# Fitting a minibinder to a Deinococcus DUF4180 protein

A helix with exposed glycines is an awkward thing to grip, because it offers mostly backbone where a binder would normally find side chains. This site on the DUF4180 domain-containing protein from Deinococcus combines such a surface with bulky aromatic rings and a few charges, and a 64-residue minibinder has to accommodate them all. Every structure and every effect on binding described here is computed, not measured.

Target sequence: MRDVAAVSDLGVILRAAADIPGLIGAAWGLEGVLLREDDLVPAFLDLRTGLLGELFQKCATYRLAVAFVVPDPAAHGERFTELAREHVAHPQIRFFREEGAAWAWLRGEGTAR

Starting binder: MSELEKYKKKLKELLEIAKKLNIPDEIFGFKASKLYGLDEIPDDEELVKYFVEEAEKGIKKFLQ

Structure prediction before any mutation:
């Protein structure tokens, strides 16, 4: 069984870069988390801030898989849409339009070798 | 000794206390039991500081 949780169930809202260690700590020991747009303040969705990149880089460092549910990537601009497209099959950090698909990926069938 | 190494030492001390007292993970802002078996504390000062702060809070809460 994969040990995964929604970021919202960990009680974390990401408001600034300083909150990123708190997410990693709260998720310590999990294999992955489901991230929704409501878990982030708008600054994280503005790619010019670098905040989303910092978050993803830190999660990758600690091998925390991230399934990011973004129903409409185009609502956040062309750069965000490109980012989402680049991450539809990424092994660590994936974008999904629907939560059900995100959970299915996080809970995966078996362990990779 | 660097600041990171000082924080790592503090964290190990706090985790030993938590383990010896059988403090439930639910008291902490993280799963302390997941750290008990680590041979090496992460090389991430901000993360280690987070763990120290939460461990101190949890131990204090448990002992009140």

On the target, Pro21, Gly22, Ile24, Gly25 and Ala26 form the helical patch, with Lys58 and Tyr62 on another helical stretch. Asp3, Trp28, Gly29 and Leu30 lie in loops.

The binder's third helix lays Glu46, Leu47, Tyr50 and Phe51 along the patch. From its second helix, Lys34 and Leu35 meet target Gly29 and Trp28, respectively, while the connecting loop brings Pro42 and Asp44 to target Tyr62. Each mutant is made from, and compared with, the best binder so far, which we call the incumbent.

## Phe30→Lys + Asp44→Pro

The mutant carrying Phe30→Lys + Asp44→Pro ranks far worse than the starting design. Binder Asp44 originally forms a salt bridge with target Lys58, and both hydrogen-bonds to and rests against Tyr62. Phe30, in another binder loop, only grazes target Gly25.

The mutant cannot be placed reliably on the target. Proline offers none of the carboxylate's polar chemistry and restricts the backbone, which makes it a reasonable suspect, but the new lysine may share the blame. The starting design remains the incumbent.

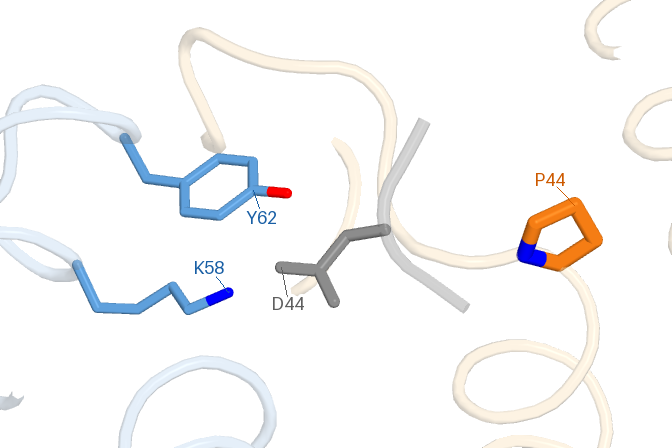
Asp44→Pro, laid onto the earlier design's pose near target Lys58 and Tyr62, with the old side chain gray, the new one orange and target residues blue. Each close-up shows one of several predicted models, with close polar atoms joined by dashes; the text counts only contacts that most of the models share.

## Leu47→Pro

Leu47→Pro is expected to hurt badly. From the binder's third helix, the leucine packs against target Ile24, Trp28 and Tyr62, tying the helical patch to the aromatic rings. With proline, no dependable binding mode emerges. The cost is probably twofold, since proline lacks both leucine's hydrophobic reach and the amide hydrogen used in helical hydrogen bonding.

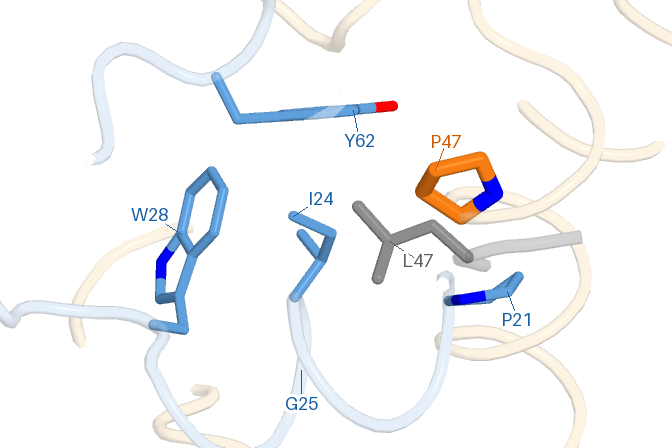
Leu47→Pro beside target Pro21, Ile24, Gly25, Trp28 and Tyr62.

## Lys31→Arg + Glu46→Asp

Together, Lys31→Arg + Glu46→Asp are computed to be favorable, and this mutant becomes the incumbent. The binder's loop lysine only brushes target Asp3, Trp28 and Leu30, whereas arginine forms a salt bridge with Asp3. On the third helix, the shorter Asp46 keeps the glutamate's contact with target Pro21.

Arginine's long reach and flat guanidinium group suit a carboxylate partner, so the new bridge is an attractive explanation. Neither mutation is tested alone, however, and the credit belongs to the pair.

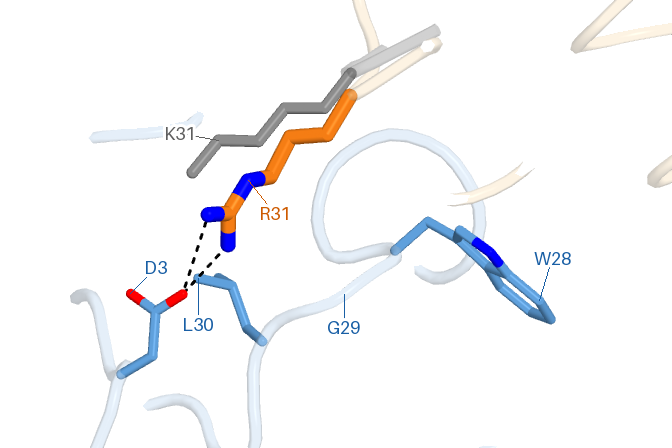
Lys31→Arg with target Asp3, Trp28, Gly29 and Leu30.

## Asp46→Leu

Asp46→Leu ranks worse, so the aspartate stays. Since Asp46 lies against the nonpolar ring of target Pro21, leucine might seem a natural fit, yet the mutant's position on the target becomes uncertain. The contact alone does not explain this. An acidic residue near the start of a helix often stabilizes it, a role that either glutamate or aspartate could be playing here.

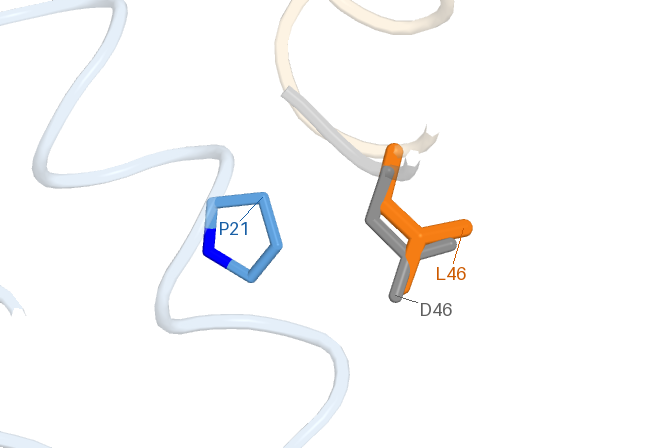
Asp46→Leu next to target Pro21.

## Phe30→Leu

On its own, Phe30→Leu is computed to be unfavorable. The phenylalanine in this binder loop makes only glancing contact with target Gly25, and leucine holds no lasting contact at all. So little is lost at the interface that the ring may have another job, perhaps supporting the loop. The incumbent keeps Phe30.

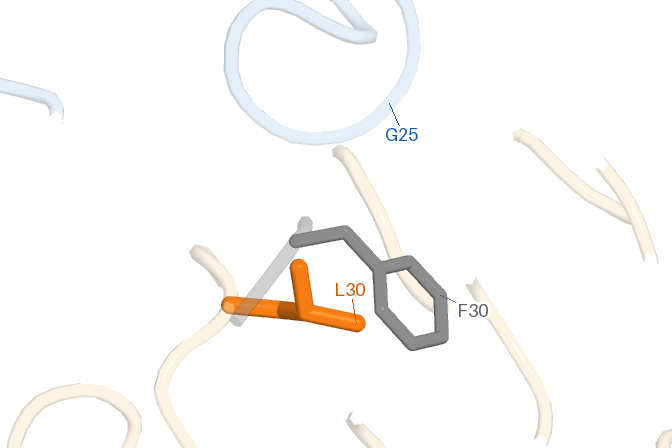
Phe30→Leu near target Gly25.

## Tyr50→Lys

With Tyr50→Lys, the binder ranks worse than the incumbent. The tyrosine projects from the third helix onto target Gly22 and Gly25, where the absence of side chains lets a ring lie close to the backbone. The lysine mutant has no well-defined docking arrangement. A flexible, charged chain is presumably a poor cover for this flat patch.

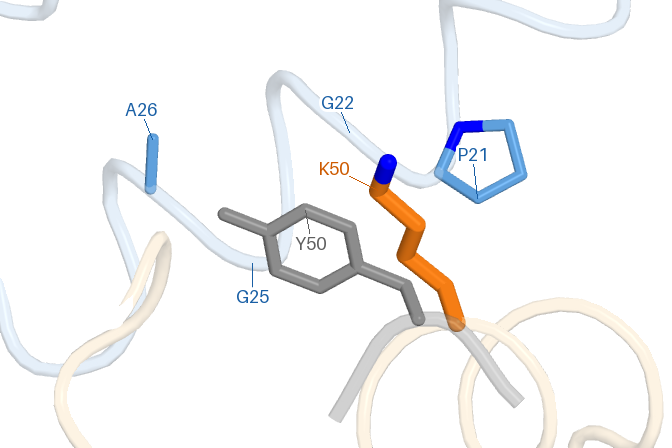
Tyr50→Lys opposite target Pro21, Gly22, Gly25 and Ala26.

## Pro42→Phe + Asp46→Trp

The combination Pro42→Phe + Asp46→Trp is computed to be strongly unfavorable. In the incumbent, loop residue Pro42 nestles against target Trp28 and Tyr62, while Asp46 meets target Pro21. The mutant yields no trustworthy complex.

Phenylalanine may crowd the target's rings and loosen a loop that proline holds in shape. Tryptophan, like leucine before it, also removes the acid at position 46. Either change, or both, could account for the drop.

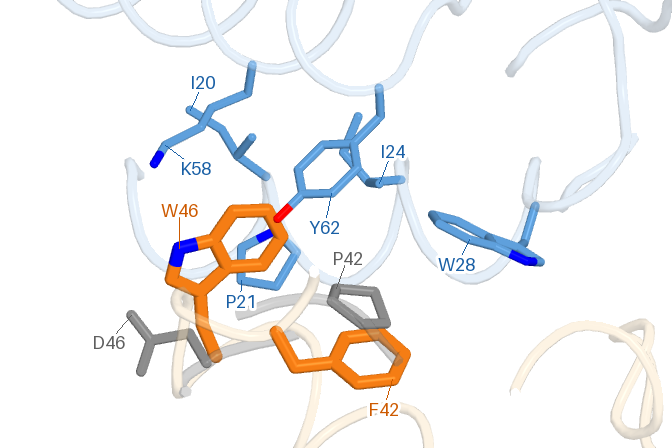
Pro42→Phe + Asp46→Trp among target Ile20, Pro21, Ile24, Trp28, Lys58 and Tyr62.

## Asp44→Val + Phe51→Gly

Asp44→Val + Phe51→Gly ranks far worse. Valine cannot reproduce the aspartate's salt bridge to target Lys58 or its hydrogen bond to Tyr62. Glycine removes the ring that binder Phe51 sets against target Gly25 and Trp28, and it tends to weaken helices. The binder no longer docks convincingly, although the polar and nonpolar losses cannot be weighed separately.

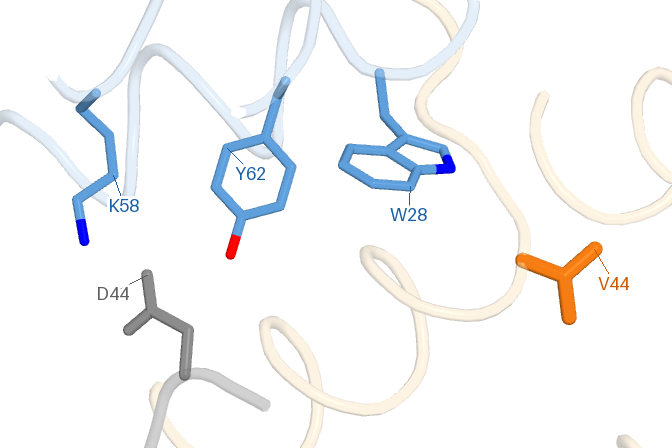
Asp44→Val, superimposed on the earlier design's pose, with target Trp28, Lys58 and Tyr62.

## Arg31→Met + Leu35→Ile

Introducing Arg31→Met + Leu35→Ile is expected to hurt, and neither mutation is kept. Methionine has no charge with which to replace the arginine's bridge to target Asp3. Isoleucine branches closer to the backbone than leucine, which could alter how the binder's second helix meets target Trp28. Both readings are inferences, as the mutant's placement is too uncertain to show new contacts.

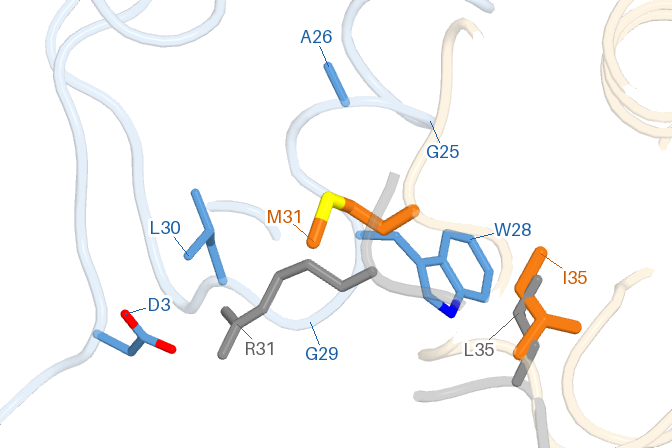
Arg31→Met + Leu35→Ile alongside target Asp3, Gly25, Ala26, Trp28, Gly29 and Leu30.

## Tyr7→Asn + Ile17→Lys

The double mutant Tyr7→Asn + Ile17→Lys ranks better and takes over as the incumbent, with Arg31 and Asp46 retained. Both mutations lie on the binder's first helix, and neither position has a persistent target contact before or after. The interface therefore offers no explanation. More polar side chains might suit the binder's own surface, but that is conjecture.

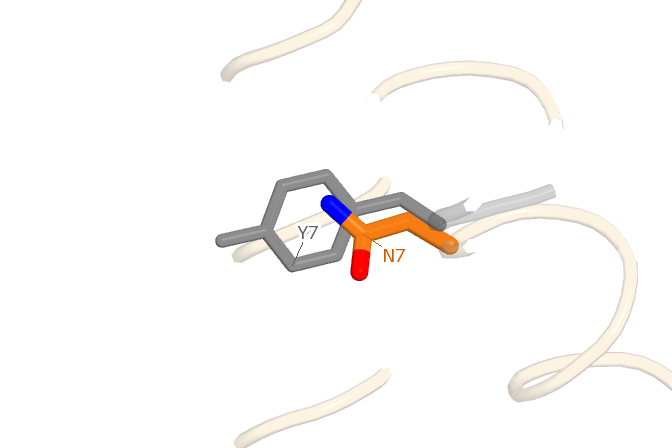
Tyr7→Asn on the binder, with no target residue close enough to be drawn.

## Glu26→Lys + Phe51→Leu

Glu26→Lys + Phe51→Leu is computed to be unfavorable. Binder position 26, in a loop, makes no sustained target contact with either charge. At position 51, phenylalanine sits against target Gly25 and Trp28, whereas leucine merely skims Gly25 and loses Trp28.

Lost aromatic packing is the more direct explanation, although the charge reversal could also contribute. The incumbent is unchanged.

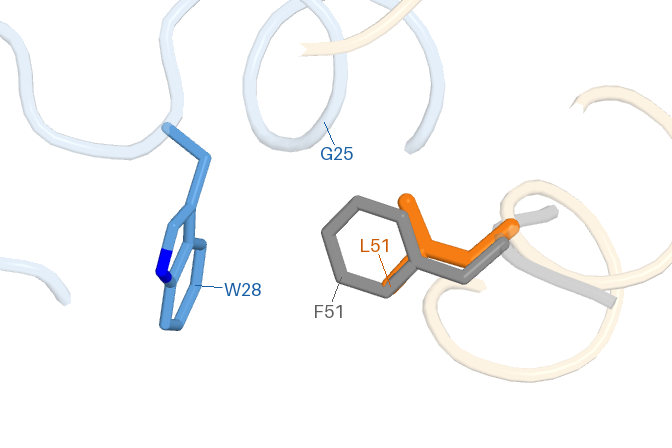
Phe51→Leu beside target Gly25 and Trp28.

## Phe30→Ile

The single mutant Phe30→Ile ranks worse. In the current incumbent, the ring lightly touches target Gly25 and Ala26, and isoleucine maintains neither contact. Binder Arg31 gains a hydrogen bond to the backbone of target Trp28, evidently without making up the difference. With leucine and isoleucine both falling short, position 30 seems to need the ring's size or shape as well as its hydrophobicity.

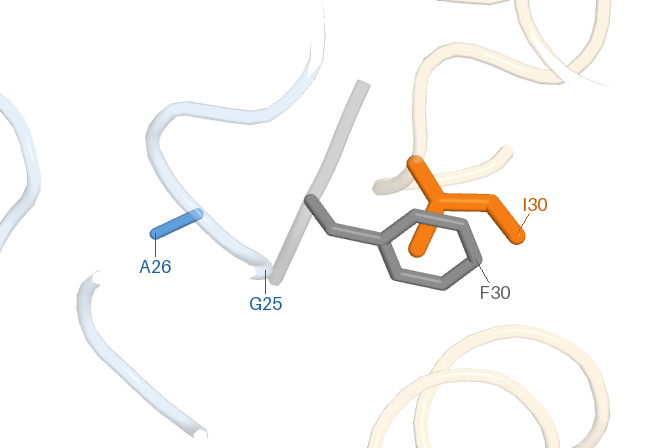
Phe30→Ile near target Gly25 and Ala26.

## Arg31→Ile + Tyr50→Leu

Pairing Arg31→Ile + Tyr50→Leu is expected to hurt severely. The incumbent uses these residues to bridge to target Asp3 and to cover Gly22 and Gly25, and the mutant finds no reliable orientation. Isoleucine cannot form an ion pair, and leucine has no flat face to lay over the glycines. Weakening separate parts of the interface at once may explain the size of the loss.

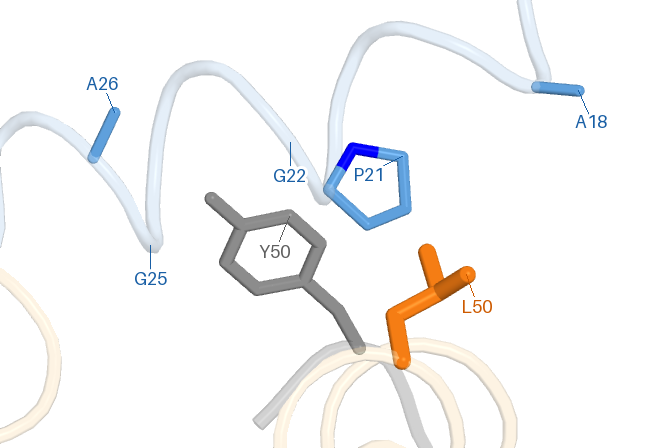
Tyr50→Leu, overlaid on the earlier design's pose, with target Ala18, Pro21, Gly22, Gly25 and Ala26.

## Pro42→Met + Tyr50→Leu

Pro42→Met + Tyr50→Leu also ranks far worse, with no credible bound arrangement. The ring over target Gly22 and Gly25 is again removed, and flexible methionine replaces the compact proline against target Trp28 and Tyr62. Leu50 is common to this mutant and the preceding one, which casts suspicion on it, but each time its partner mutation disturbs another contact.

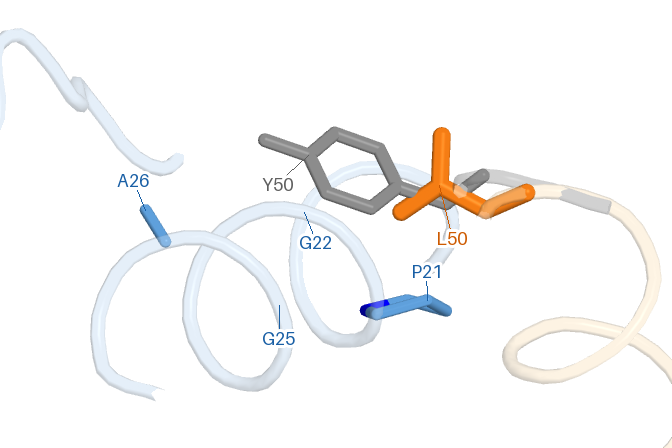
Tyr50→Leu facing target Pro21, Gly22, Gly25 and Ala26.

## Asp44→Gln

By itself, Asp44→Gln is computed to be highly unfavorable. The binder's loop aspartate engages target Lys58 through charge, and Tyr62 through a hydrogen bond and packing. With glutamine, the complex is no longer predicted with confidence.

Glutamine can still hydrogen-bond, but it is neutral and longer by a methylene group. This mutant isolates the importance of Asp44, and suggests that its charge, its short reach or both are needed.

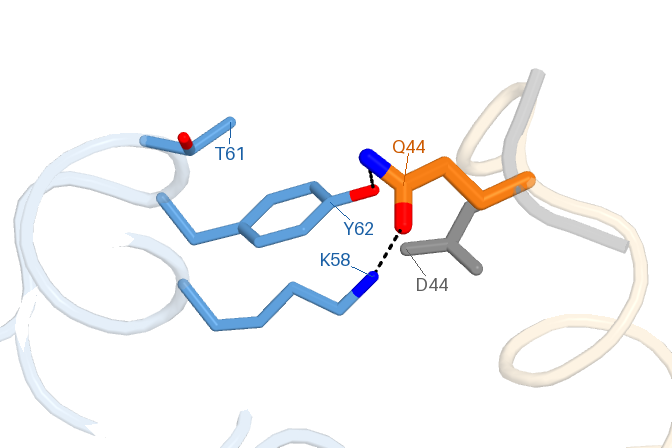
Asp44→Gln with target Lys58, Thr61 and Tyr62.

## Tyr50→Trp

Tyr50→Trp is expected to help greatly, and the mutant becomes the incumbent. Tryptophan preserves the tyrosine's packing against target Gly22 and Gly25 and extends it to Ala26. The larger indole plausibly covers more of the shallow helical surface. A preference for a broad, flat ring also fits the poorer showing of lysine and of both mutants with leucine here.

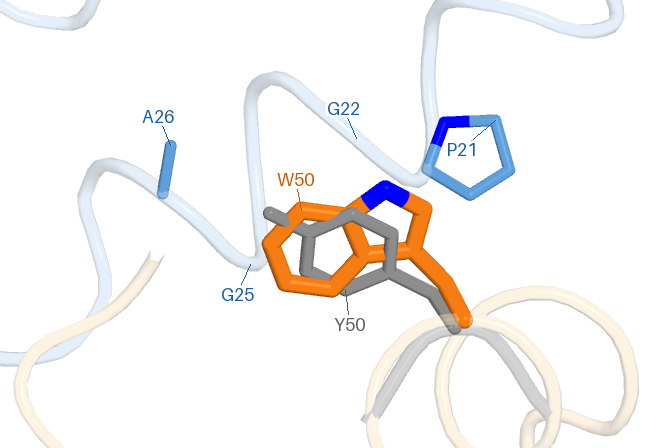
Tyr50→Trp opposite target Pro21, Gly22, Gly25 and Ala26.

## The resulting binder

The best design overall carries Tyr7→Asn + Ile17→Lys + Lys31→Arg + Glu46→Asp + Tyr50→Trp. It ranks far better than the start, and its interface is predicted with confidence.

Final binder: MSELEKNKKKLKELLEKAKKLNIPDEIFGFRASKLYGLDEIPDDEDLVKWFVEEAEKGIKKFLQ

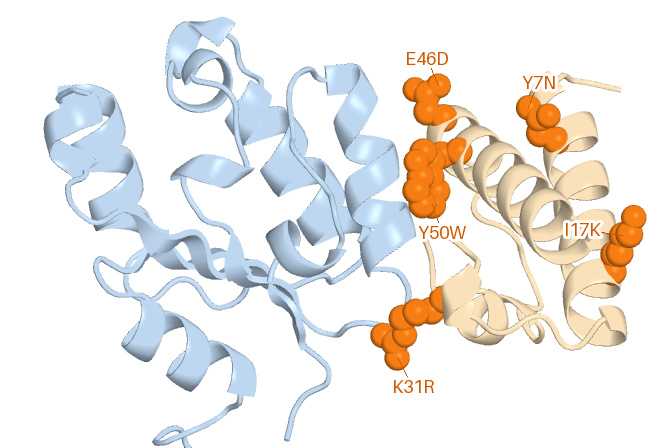
The whole final complex, with the target pale blue, the binder pale orange and the side chains that differ from the start as orange spheres.

## What this target wants from a binder

The predictions favor aromatic rings over the target's exposed glycines. Binder Trp50 covers Gly22, Gly25 and Ala26, while binder Phe51 spans Gly25 and Trp28. Nonpolar side chains fill in around target Trp28, with the binder's Leu35, Pro42 and Leu47 all against it, and the latter two also reaching target Tyr62. Nearby, binder Lys34 rests on target Gly29, a contact that no mutant tests.

Around this packing, the predictions favor matched charges. The clearest case is an aspartate at binder position 44, facing target Lys58 and Tyr62. Arginine at 31 complements target Asp3, although its support, like that for Leu35, Pro42 and Phe51, comes from double mutants. The binder's Phe30 and an acidic residue at 46 are worth retaining despite their modest contacts, and Asn7 with Lys17 is favored as a pair away from the interface.

The changes to avoid are proline in place of Leu47, neutral replacements for the acids at 44 and 46, and nonaromatic side chains in place of the interface rings. Hydrophobicity alone is not expected to improve binding, because the favored side chains also match the shape or charge of the surface they meet.